Side-chain changes in a minibinder against a YdhG-like protein

The target was a YdhG-like domain-containing protein from Bacteroidota, and the sequence used may represent a single domain of it.

Target sequence: MQNVKFQSVAEFLAFLPPDELEVVEFLRQLIYDCIPDVSEKLAYNVPYFKRHKNICFIWPASVLWGKQKTYEGVRMGFTSGHLLTDETGYLNMDGRKFVGWRDFTSIEAIDVELLQAFIYEAVVIDEELTRKRK

The site combined strands with their neighbouring loops. It offered aromatic side chains, including the target's Tyr44, Phe57, Trp59, Trp65 and Phe98, alongside basic ones such as Lys41, Lys50, Lys53, Arg96 and Lys97. The starting design, an 89-residue minibinder, met this surface mainly through its third helix and the long acidic loop that followed.

Starting binder sequence: MSEEELFRLIEEAFREFMEAKNSSLAVQKRLFMRLARLIKEYRRVSGEGNEYEDYLQSMFEEAAMNLPGMEPWDVDFDDLDPDDFFANN

Computed backbone of the complex, before any changes:
Amino acid sequence: MQNVKFQSVAEFLAFLPPDELEVVEFLRQLIYDCIPDVSEKLAYNVPYFKRHKNICFIWPASVLWGKQKTYEGVRMGFTSGHLLTDETGYLNMDGRKFVGWRDFTSIEAIDVELLQAFIYEAVVIDEELTRKRK
Amino acid sequence: MSEEELFRLIEEAFREFMEAKNSSLAVQKRLFMRLARLIKEYRRVSGEGNEYEDYLQSMFEEAAMNLPGMEPWDVDFDDLDPDDFFANN
């Protein structure tokens, strides 16, 4: 990884500017509330959340991919976004095959009930995909 | 193929990819896909809790950063078939 590699989620959190930290902590809590036994681990220097497979990630814009920011706020992405029920198009896929995401600049911008529904559905998808491989 | 042989091939594939930075994009994509396939096979054989998982993920992340136009969420090893990802390249 370029620049600084965080050694822990705590170090990652300590790096963030206040506006991004607030959104990240809210999203982390929401994920743990929905999936109490989820495994949280850094990948690409940001938190990925896994049960059998990766379910979602949180990517604040200040933690760079490459040399400069390409979006504002905090990105939350679902690794199986193509399988989620998204009637309103809340998630962006931008031509990607699997990942769907949304960027939040504040807690007030989060549709909490919709995001919770995505998280619960993603857990079911994770279990279904794992069962099909076995 | 044994886990030891797969690991050796992974390290070789990574080295070949990193050495190909001045090659055409098509060559870079082909070499990246070989690395991705080998890592996927290693994970299938050795399981998610294998002792090299952090090393393999870091290697993949470094390779992805060096492939032009690649973003980290374009490839999801857990659910992604690498052949499908680059099928039209």

All structures and binding outcomes described here were computed, and none was measured experimentally. Each variant was made from the current lead, the best design up to that point, and compared with it. Changes always refer to binder positions.

Variant 1. M65Y replaced a methionine in the third helix that lay against the target's Met1 and Trp65. The variant came out ahead in the prediction and became the current lead. The tyrosine kept both partners and also reached the target's Gln2, while the binder's Trp73 lost contact with the target's Arg75. The broad ring probably covered this mostly nonpolar patch better than methionine had.

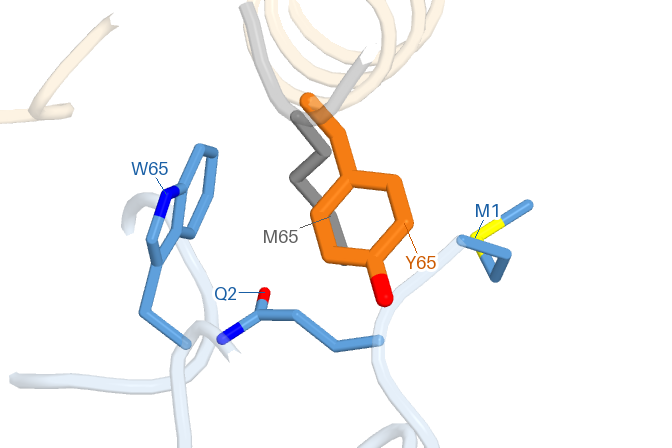
The M65Y change beside the target's Met1, Gln2 and Trp65, with the old side chain in gray, the new one in orange and target residues in blue. Dashes in these pictures mark polar contacts in a single prediction; the text counts only contacts that most of the models share.

Variant 2. E61M altered a third-helix glutamate that rested on the target's Ala43 and Tyr44 and hydrogen-bonded to the Tyr44 backbone. It was predicted to impair binding severely and was discarded. The binder could no longer be placed reliably on the target. Methionine has a similar reach but no carboxylate, which suggested that the hydrogen bond helped anchor the helix.

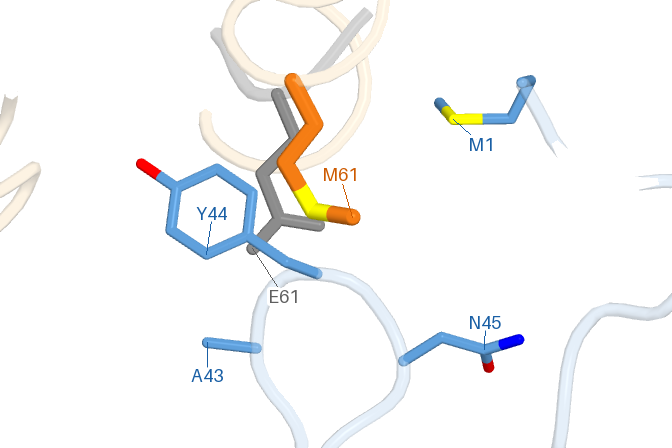
The E61M change with the target's Met1, Ala43, Tyr44 and Asn45.

Variant 3. D54S + Q57E + D74L + D78M changed two third-helix residues and two loop residues. Asp54, Asp74 and Asp78 had formed salt bridges with the target's Lys41, Arg96 and Lys50, respectively, and Gln57 had hydrogen-bonded to Lys41. The combination was inferior by the score and was not kept. Glu57 took over the pairing with Lys41 as Ser54 disengaged, but Leu74 and Met78 merely rested against Arg96 and Lys50. The binder's Glu48 also lost its bridge to Lys50. Poorer charge pairing with a basic surface was a plausible cause, although no single change could be blamed.

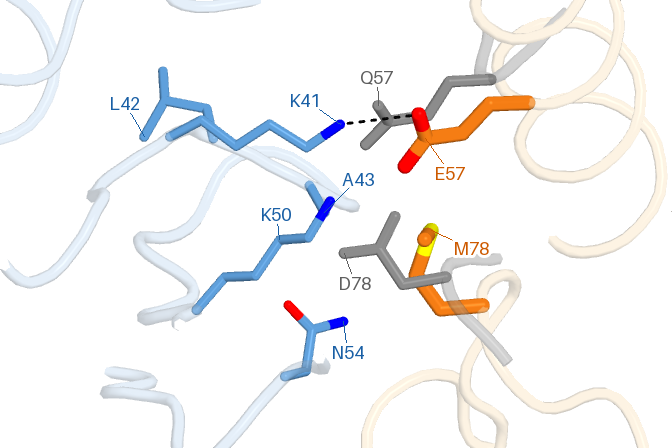
The D78M and Q57E changes with the target's Lys41, Leu42, Ala43, Lys50 and Asn54.

Variant 4. Y65N exchanged the tyrosine that covered the target's Met1, Gln2 and Trp65. The result was expected to be a weaker binder, so the tyrosine stayed. No dependable bound arrangement emerged. A short, polar amide probably offered too little nonpolar surface to the target's tryptophan.

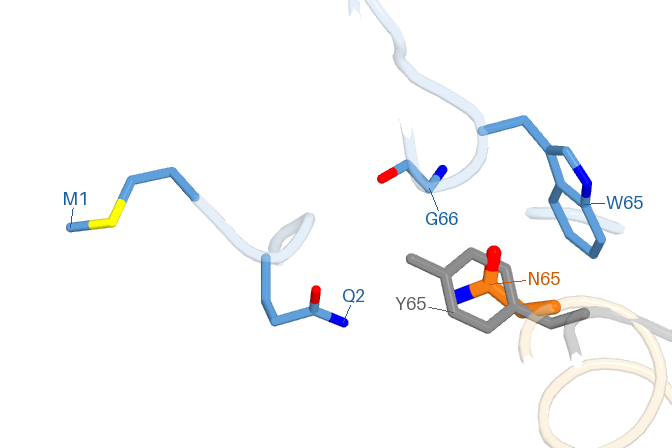
The Y65N change with the target's Met1, Gln2, Trp65 and Gly66.

Variant 5. A64V changed a third-helix alanine that only grazed the target's Tyr44 and Trp65. This variant was superior by the score and took over as the current lead. Valine sat against both rings, although the binder's Met70 lost its backbone hydrogen bond to Trp65. The added methyl groups apparently filled space that alanine had left open.

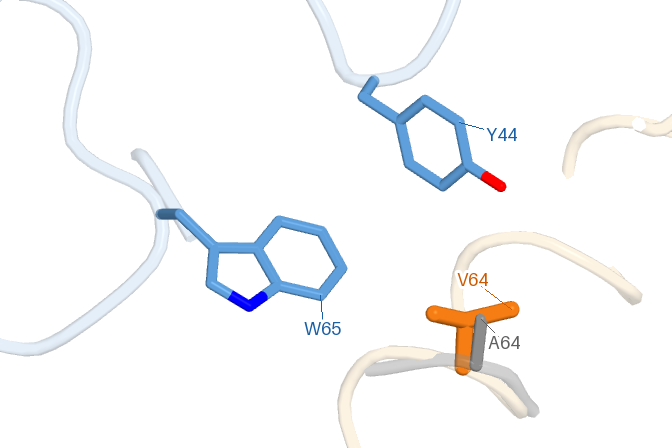
The A64V change with the target's Tyr44 and Trp65.

Variant 6. D54E lengthened the third-helix aspartate that paired with the target's Lys41. The prediction was essentially unchanged, and the current lead was retained. Glu54 found no lasting partner, and the binder's Gln57 also lost its hydrogen bond to Lys41. These links to an exposed lysine therefore seemed to contribute little.

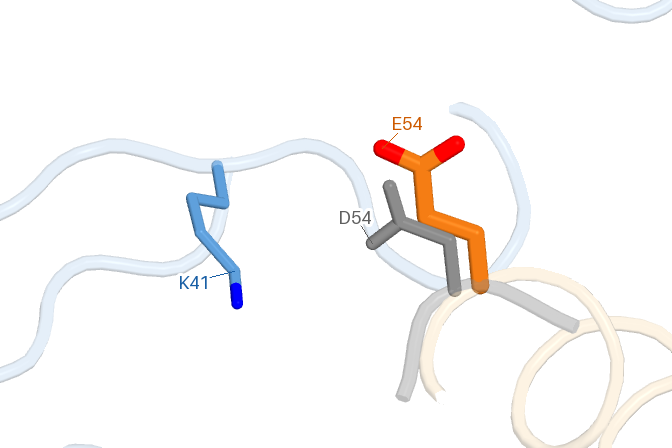
The D54E change with the target's Lys41.

Variant 7. E61F + N88D replaced the glutamate bonded to the target's Tyr44 backbone and a loop asparagine, near the binder's C-terminus, that lay against the target's Lys97. The pair came out behind in the prediction and was dropped. Phe61 still covered Ala43 and Tyr44 but could not make the hydrogen bond, and Asp88 had no stable contact. The binder's Gln57 and Ser58 lost their bonds to the target's Lys41 and Lys5. The result fitted a need for glutamate at position 61, but either change could have contributed.

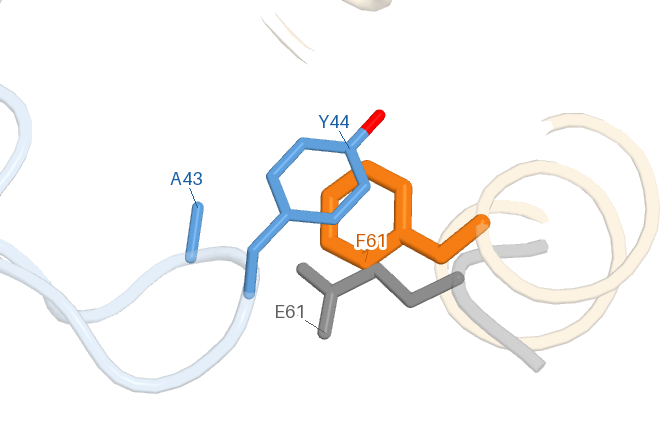
The E61F change with the target's Ala43 and Tyr44.

Variant 8. D84N + N89Q altered two residues near the end of the loop: Asp84, which lay on the target's Phe98, and Asn89, which had no regular partner. Together they were predicted to improve binding, and both were carried forward. Asn84 stayed on Phe98, and Gln89 remained free. The binder's Val75 gained a backbone hydrogen bond to the target's Tyr44, while its Asp78 lost a bond to Asn54. A neutral amide may have suited the aromatic neighbour better than a charge, but the two changes were not separated.

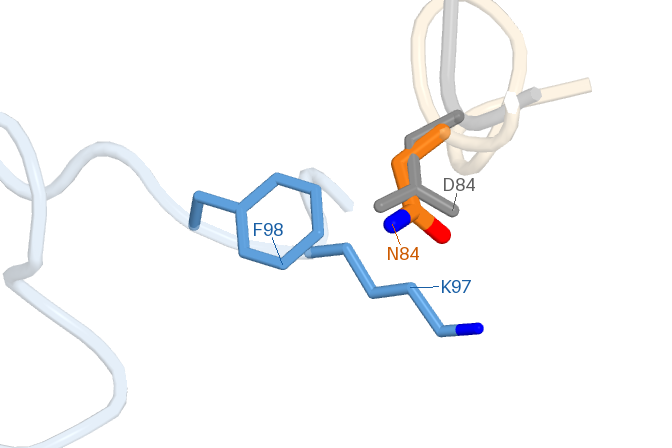
The D84N change with the target's Lys97 and Phe98.

Variant 9. N22G removed the side chain of a loop asparagine that had no sustained contact with the target. The variant was inferior by the score and was set aside. Gly22 was likewise unengaged. Elsewhere, the binder's Val75 lost its bond to the target's Tyr44, while its Tyr65 and Asp78 gained bonds to Met1 and Asn54. These shifts did not clearly explain the result; glycine may have loosened the binder's own fold.

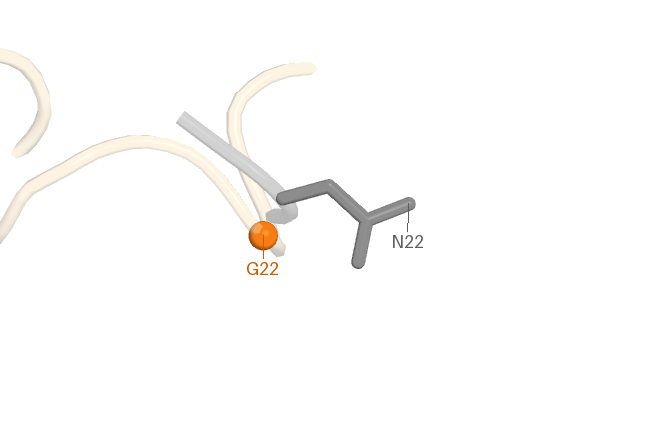
The N22G change, with no target residue near enough to be drawn.

Variant 10. E61D + E62L + V64I + Y65I remodelled the end of the third helix. Glu61 had engaged the target's Ala43 and Tyr44, Glu62 had brushed Met1, Val64 had lain on Tyr44 and Trp65, and Tyr65 had covered Met1 and Trp65. The outcome was expected to be a much weaker binder, and the current lead stood. The binder shifted on the target. Asp61 still hydrogen-bonded to Tyr44, but the bond to its backbone and the contact with Ala43 were gone. Leu62 was unengaged, Ile64 only skimmed Tyr44, and Ile65 retained just Trp65. This stretch appeared sensitive to side-chain length and shape, even among chemically similar residues.

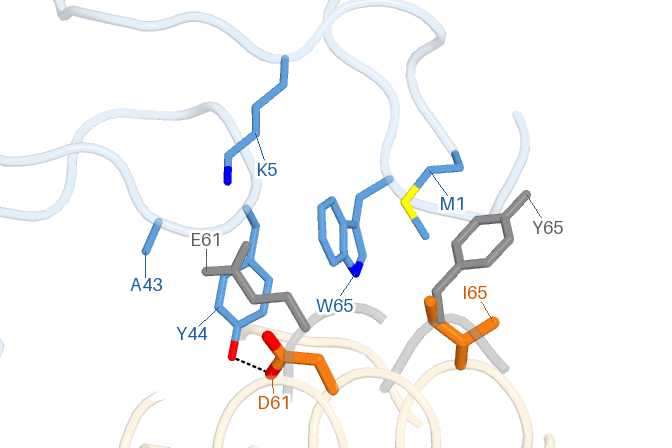
The E61D and Y65I changes with the target's Met1, Lys5, Ala43, Tyr44 and Trp65.

Variant 11. Y65E + M70A + D76E + N84F changed the tyrosine lying on the target's Met1 and Trp65, plus three loop residues. Met70 had lightly touched Trp65, Asp76 had hydrogen-bonded to Asn54, and Asn84 had rested on Phe98. This set came out far behind in the prediction and was rejected. Yet Glu65 kept both neighbours, Ala70 made a backbone hydrogen bond to Trp65, Glu76 additionally reached Tyr44 and Tyr48, and Phe84 added Lys97. The binder's Gln57 lost its bonds to the target's Lys41 and Leu42. Placing a charge against the nonpolar Met1 and Trp65 may have outweighed the new contacts, though that change was not tested alone.

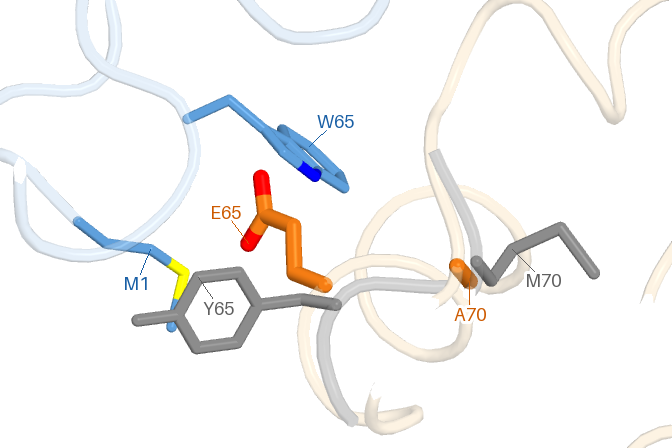
The Y65E and M70A changes with the target's Met1 and Trp65.

Variant 12. S58E + Y65L + D79N + D83E involved the third helix and the loop. Ser58 had hydrogen-bonded to the target's Lys5, Tyr65 had covered Met1 and Trp65, Asp79 had touched Lys53 and paired with Arg133, and Asp83 had been free. The combination was expected to be a stronger binder and became the current lead. Glu58 and Asn79 made only glancing contact with Lys5 and Arg133, Glu83 stayed free, and Leu65 lay on Trp65 alone. The binder's Glu61 gained packing and a backbone hydrogen bond with Trp65, as Val64 lost contact with that ring. Its Trp73 exchanged the target's Val99 for Tyr71. Leucine may have let the helix settle differently against the tryptophan, but the gain belonged to the set as a whole.

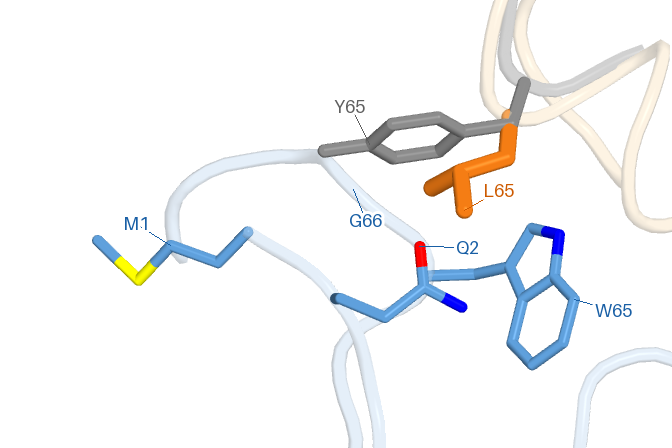
The Y65L change with the target's Met1, Gln2, Trp65 and Gly66.

Variant 13. N88E replaced the loop asparagine that now hydrogen-bonded to the backbone of the target's Gly95 and lay against Arg96. The change was predicted to impair binding sharply and was not adopted. Glu88 made no lasting contact, and the binder's Glu48 lost its bridge to Lys50, although its Glu71 gained one to Arg96. An amide can donate a hydrogen bond to a backbone carbonyl, whereas a carboxylate cannot. That difference could explain why both acids tried here disengaged despite the basic residues nearby.

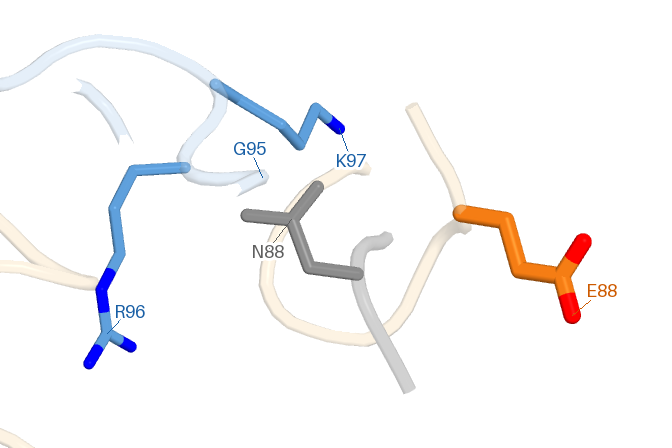
The N88E change with the target's Gly95, Arg96 and Lys97.

Variant 14. R44D + L65Y reversed the charge of a second-helix arginine with no regular target contact and restored tyrosine in place of the leucine on the target's Trp65. The variant was inferior by the score, leaving the current lead in place. Asp44 remained free, and Tyr65 spread over Met1, Gln2 and Trp65. The binder's Val64 regained the target's Trp65, but its Glu61 lost both packing and hydrogen bonding there. This reversal may have been costly, though an effect of R44D on the binder itself could not be excluded.

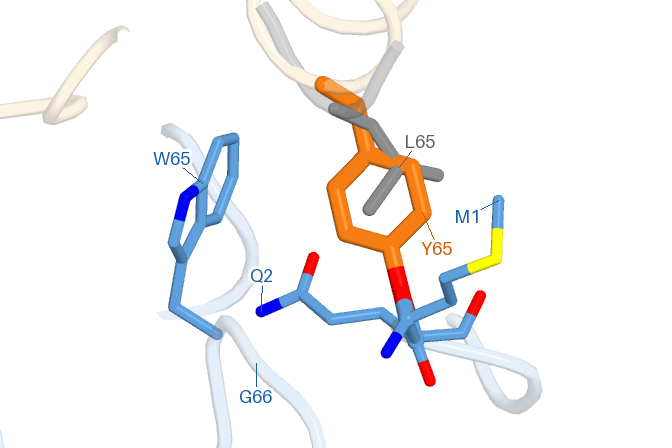
The L65Y change with the target's Met1, Gln2, Trp65 and Gly66.

Variant 15. E53L + L65Y paired the same replacement of the leucine on the target's Trp65 with a change to an unengaged third-helix glutamate. It came out behind in the prediction and was not retained. Leu53 found no partner, and Tyr65 again covered Met1, Gln2 and Trp65. The binder's Glu61 once more lost its backbone bond to Trp65, and its Glu48 lost the bridge to Lys50. The recurrence pointed toward the tyrosine, without isolating it.

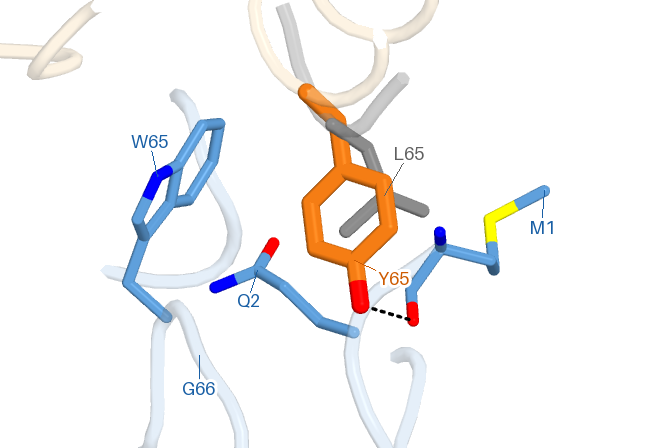
The L65Y change shown among the target's Met1, Gln2, Trp65 and Gly66.

Variant 16. E16A shortened a first-helix glutamate that made no consistent contact with the target. The variant was about level by the score, so the current lead was kept. Ala16 was equally uninvolved, as might be expected for a helix-compatible residue away from the interface.

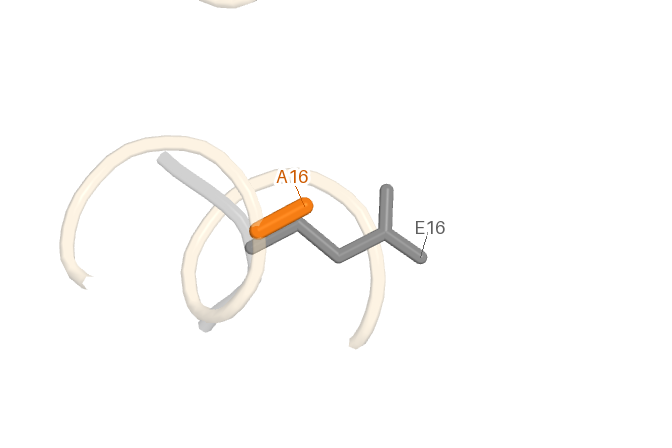
The E16A change, too far from the target for any of its residues to be drawn.

Variant 17. N50D + L65Y changed a loop asparagine without a regular partner, together with the leucine on the target's Trp65. A much weaker binder was expected, and neither change was kept. Asp50 stayed free, while Tyr65 lay on Met1 and Trp65 and hydrogen-bonded to the Met1 backbone. The binder's Glu61 again lost its backbone bond to Trp65, and its Glu48 lost bridges to both Lys50 and Lys53. The new acid may have disturbed the loop carrying Glu48, deepening the loss seen in the other tyrosine restorations.

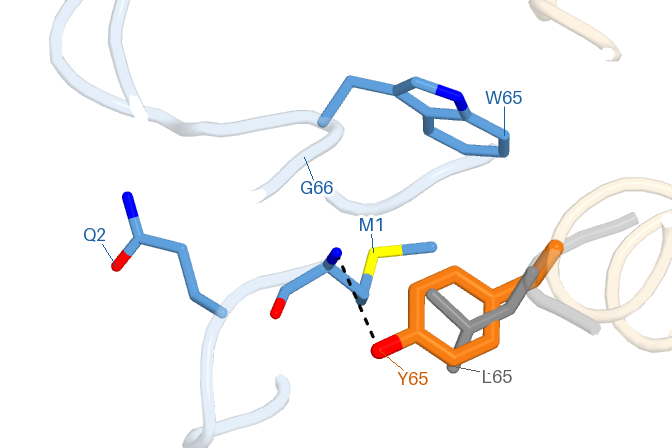
The L65Y change next to the target's Met1, Gln2, Trp65 and Gly66.

Variant 18. F60Y + E61K + E71D + D81E changed the third-helix glutamate that engaged the target's Ala43, Tyr44 and Trp65. It also altered neighbouring Phe60, which brushed Tyr44, and the loop residues Glu71 and Asp81, which brushed Lys67 and Arg96, and Phe98, respectively. The set was far inferior by the score and was discarded. No reliable placement on the target was found. E61K was the likeliest cause, since it removed the anchoring carboxylate and the other changes were conservative, but it was not tested alone.

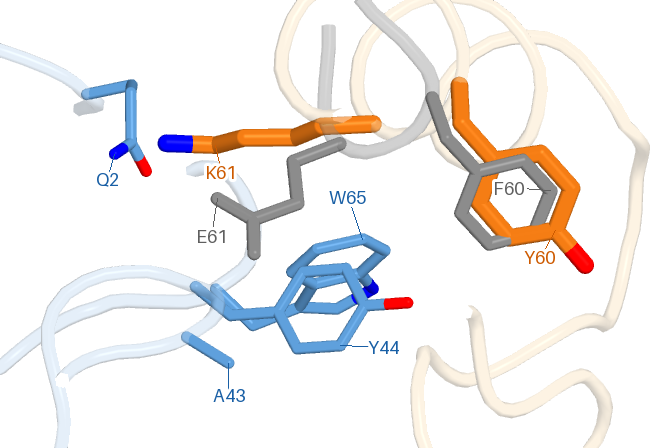
The E61K and F60Y changes with the target's Gln2, Ala43, Tyr44 and Trp65.

The best design overall was variant 12, which differed from the start by S58E + A64V + M65L + D79N + D83E + D84N + N89Q. It came out far ahead of the starting design in the prediction, and its interface was modelled with confidence.

Final binder sequence: MSEEELFRLIEEAFREFMEAKNSSLAVQKRLFMRLARLIKEYRRVSGEGNEYEDYLQEMFEEAVLNLPGMEPWDVDFDNLDPENFFANQ

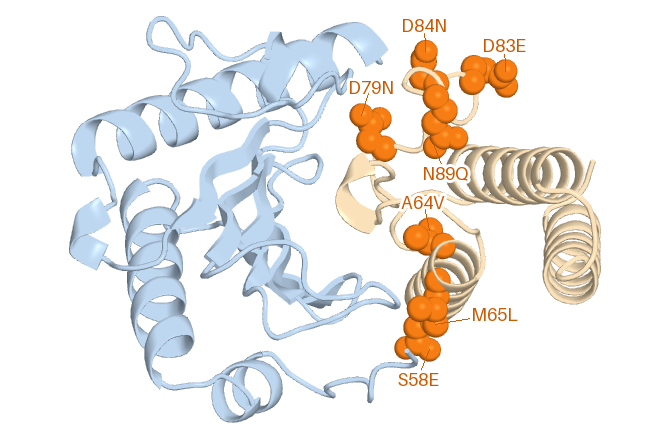
The final complex, with the target in pale blue, the binder in pale orange and the side chains that differ from the start as orange spheres.

The predictions favored a binder anchored on the target's Tyr44 and Trp65. They called for glutamate at binder position 61, hydrogen-bonded to the Tyr44 backbone; every variant that replaced it fell behind. Position 64 favored valine over alanine, and position 65 a sizeable hydrophobic residue. Tyrosine there surpassed methionine, while leucine was preferred in the final setting, although only in comparisons involving other changes. The binder's Pro72 and Trp73, which were never varied, covered the adjoining aromatic surface, including the target's Phe57, Trp59 and Tyr71.

Around this core, the predictions favored acids at binder positions 48, 74 and 78, facing the target's Lys50, Lys53 and Arg96, whereas the salt bridge to Lys41 appeared dispensable. Asparagine was favored at position 88, against the target's Gly95 backbone, and more tentatively at 84, beside Lys97 and Phe98. The predictions argued against short polar or charged residues at 65, acids at 88, glycine at 22 and extensive reshaping of the end of the third helix. Additional contacts alone did not ensure better predicted binding.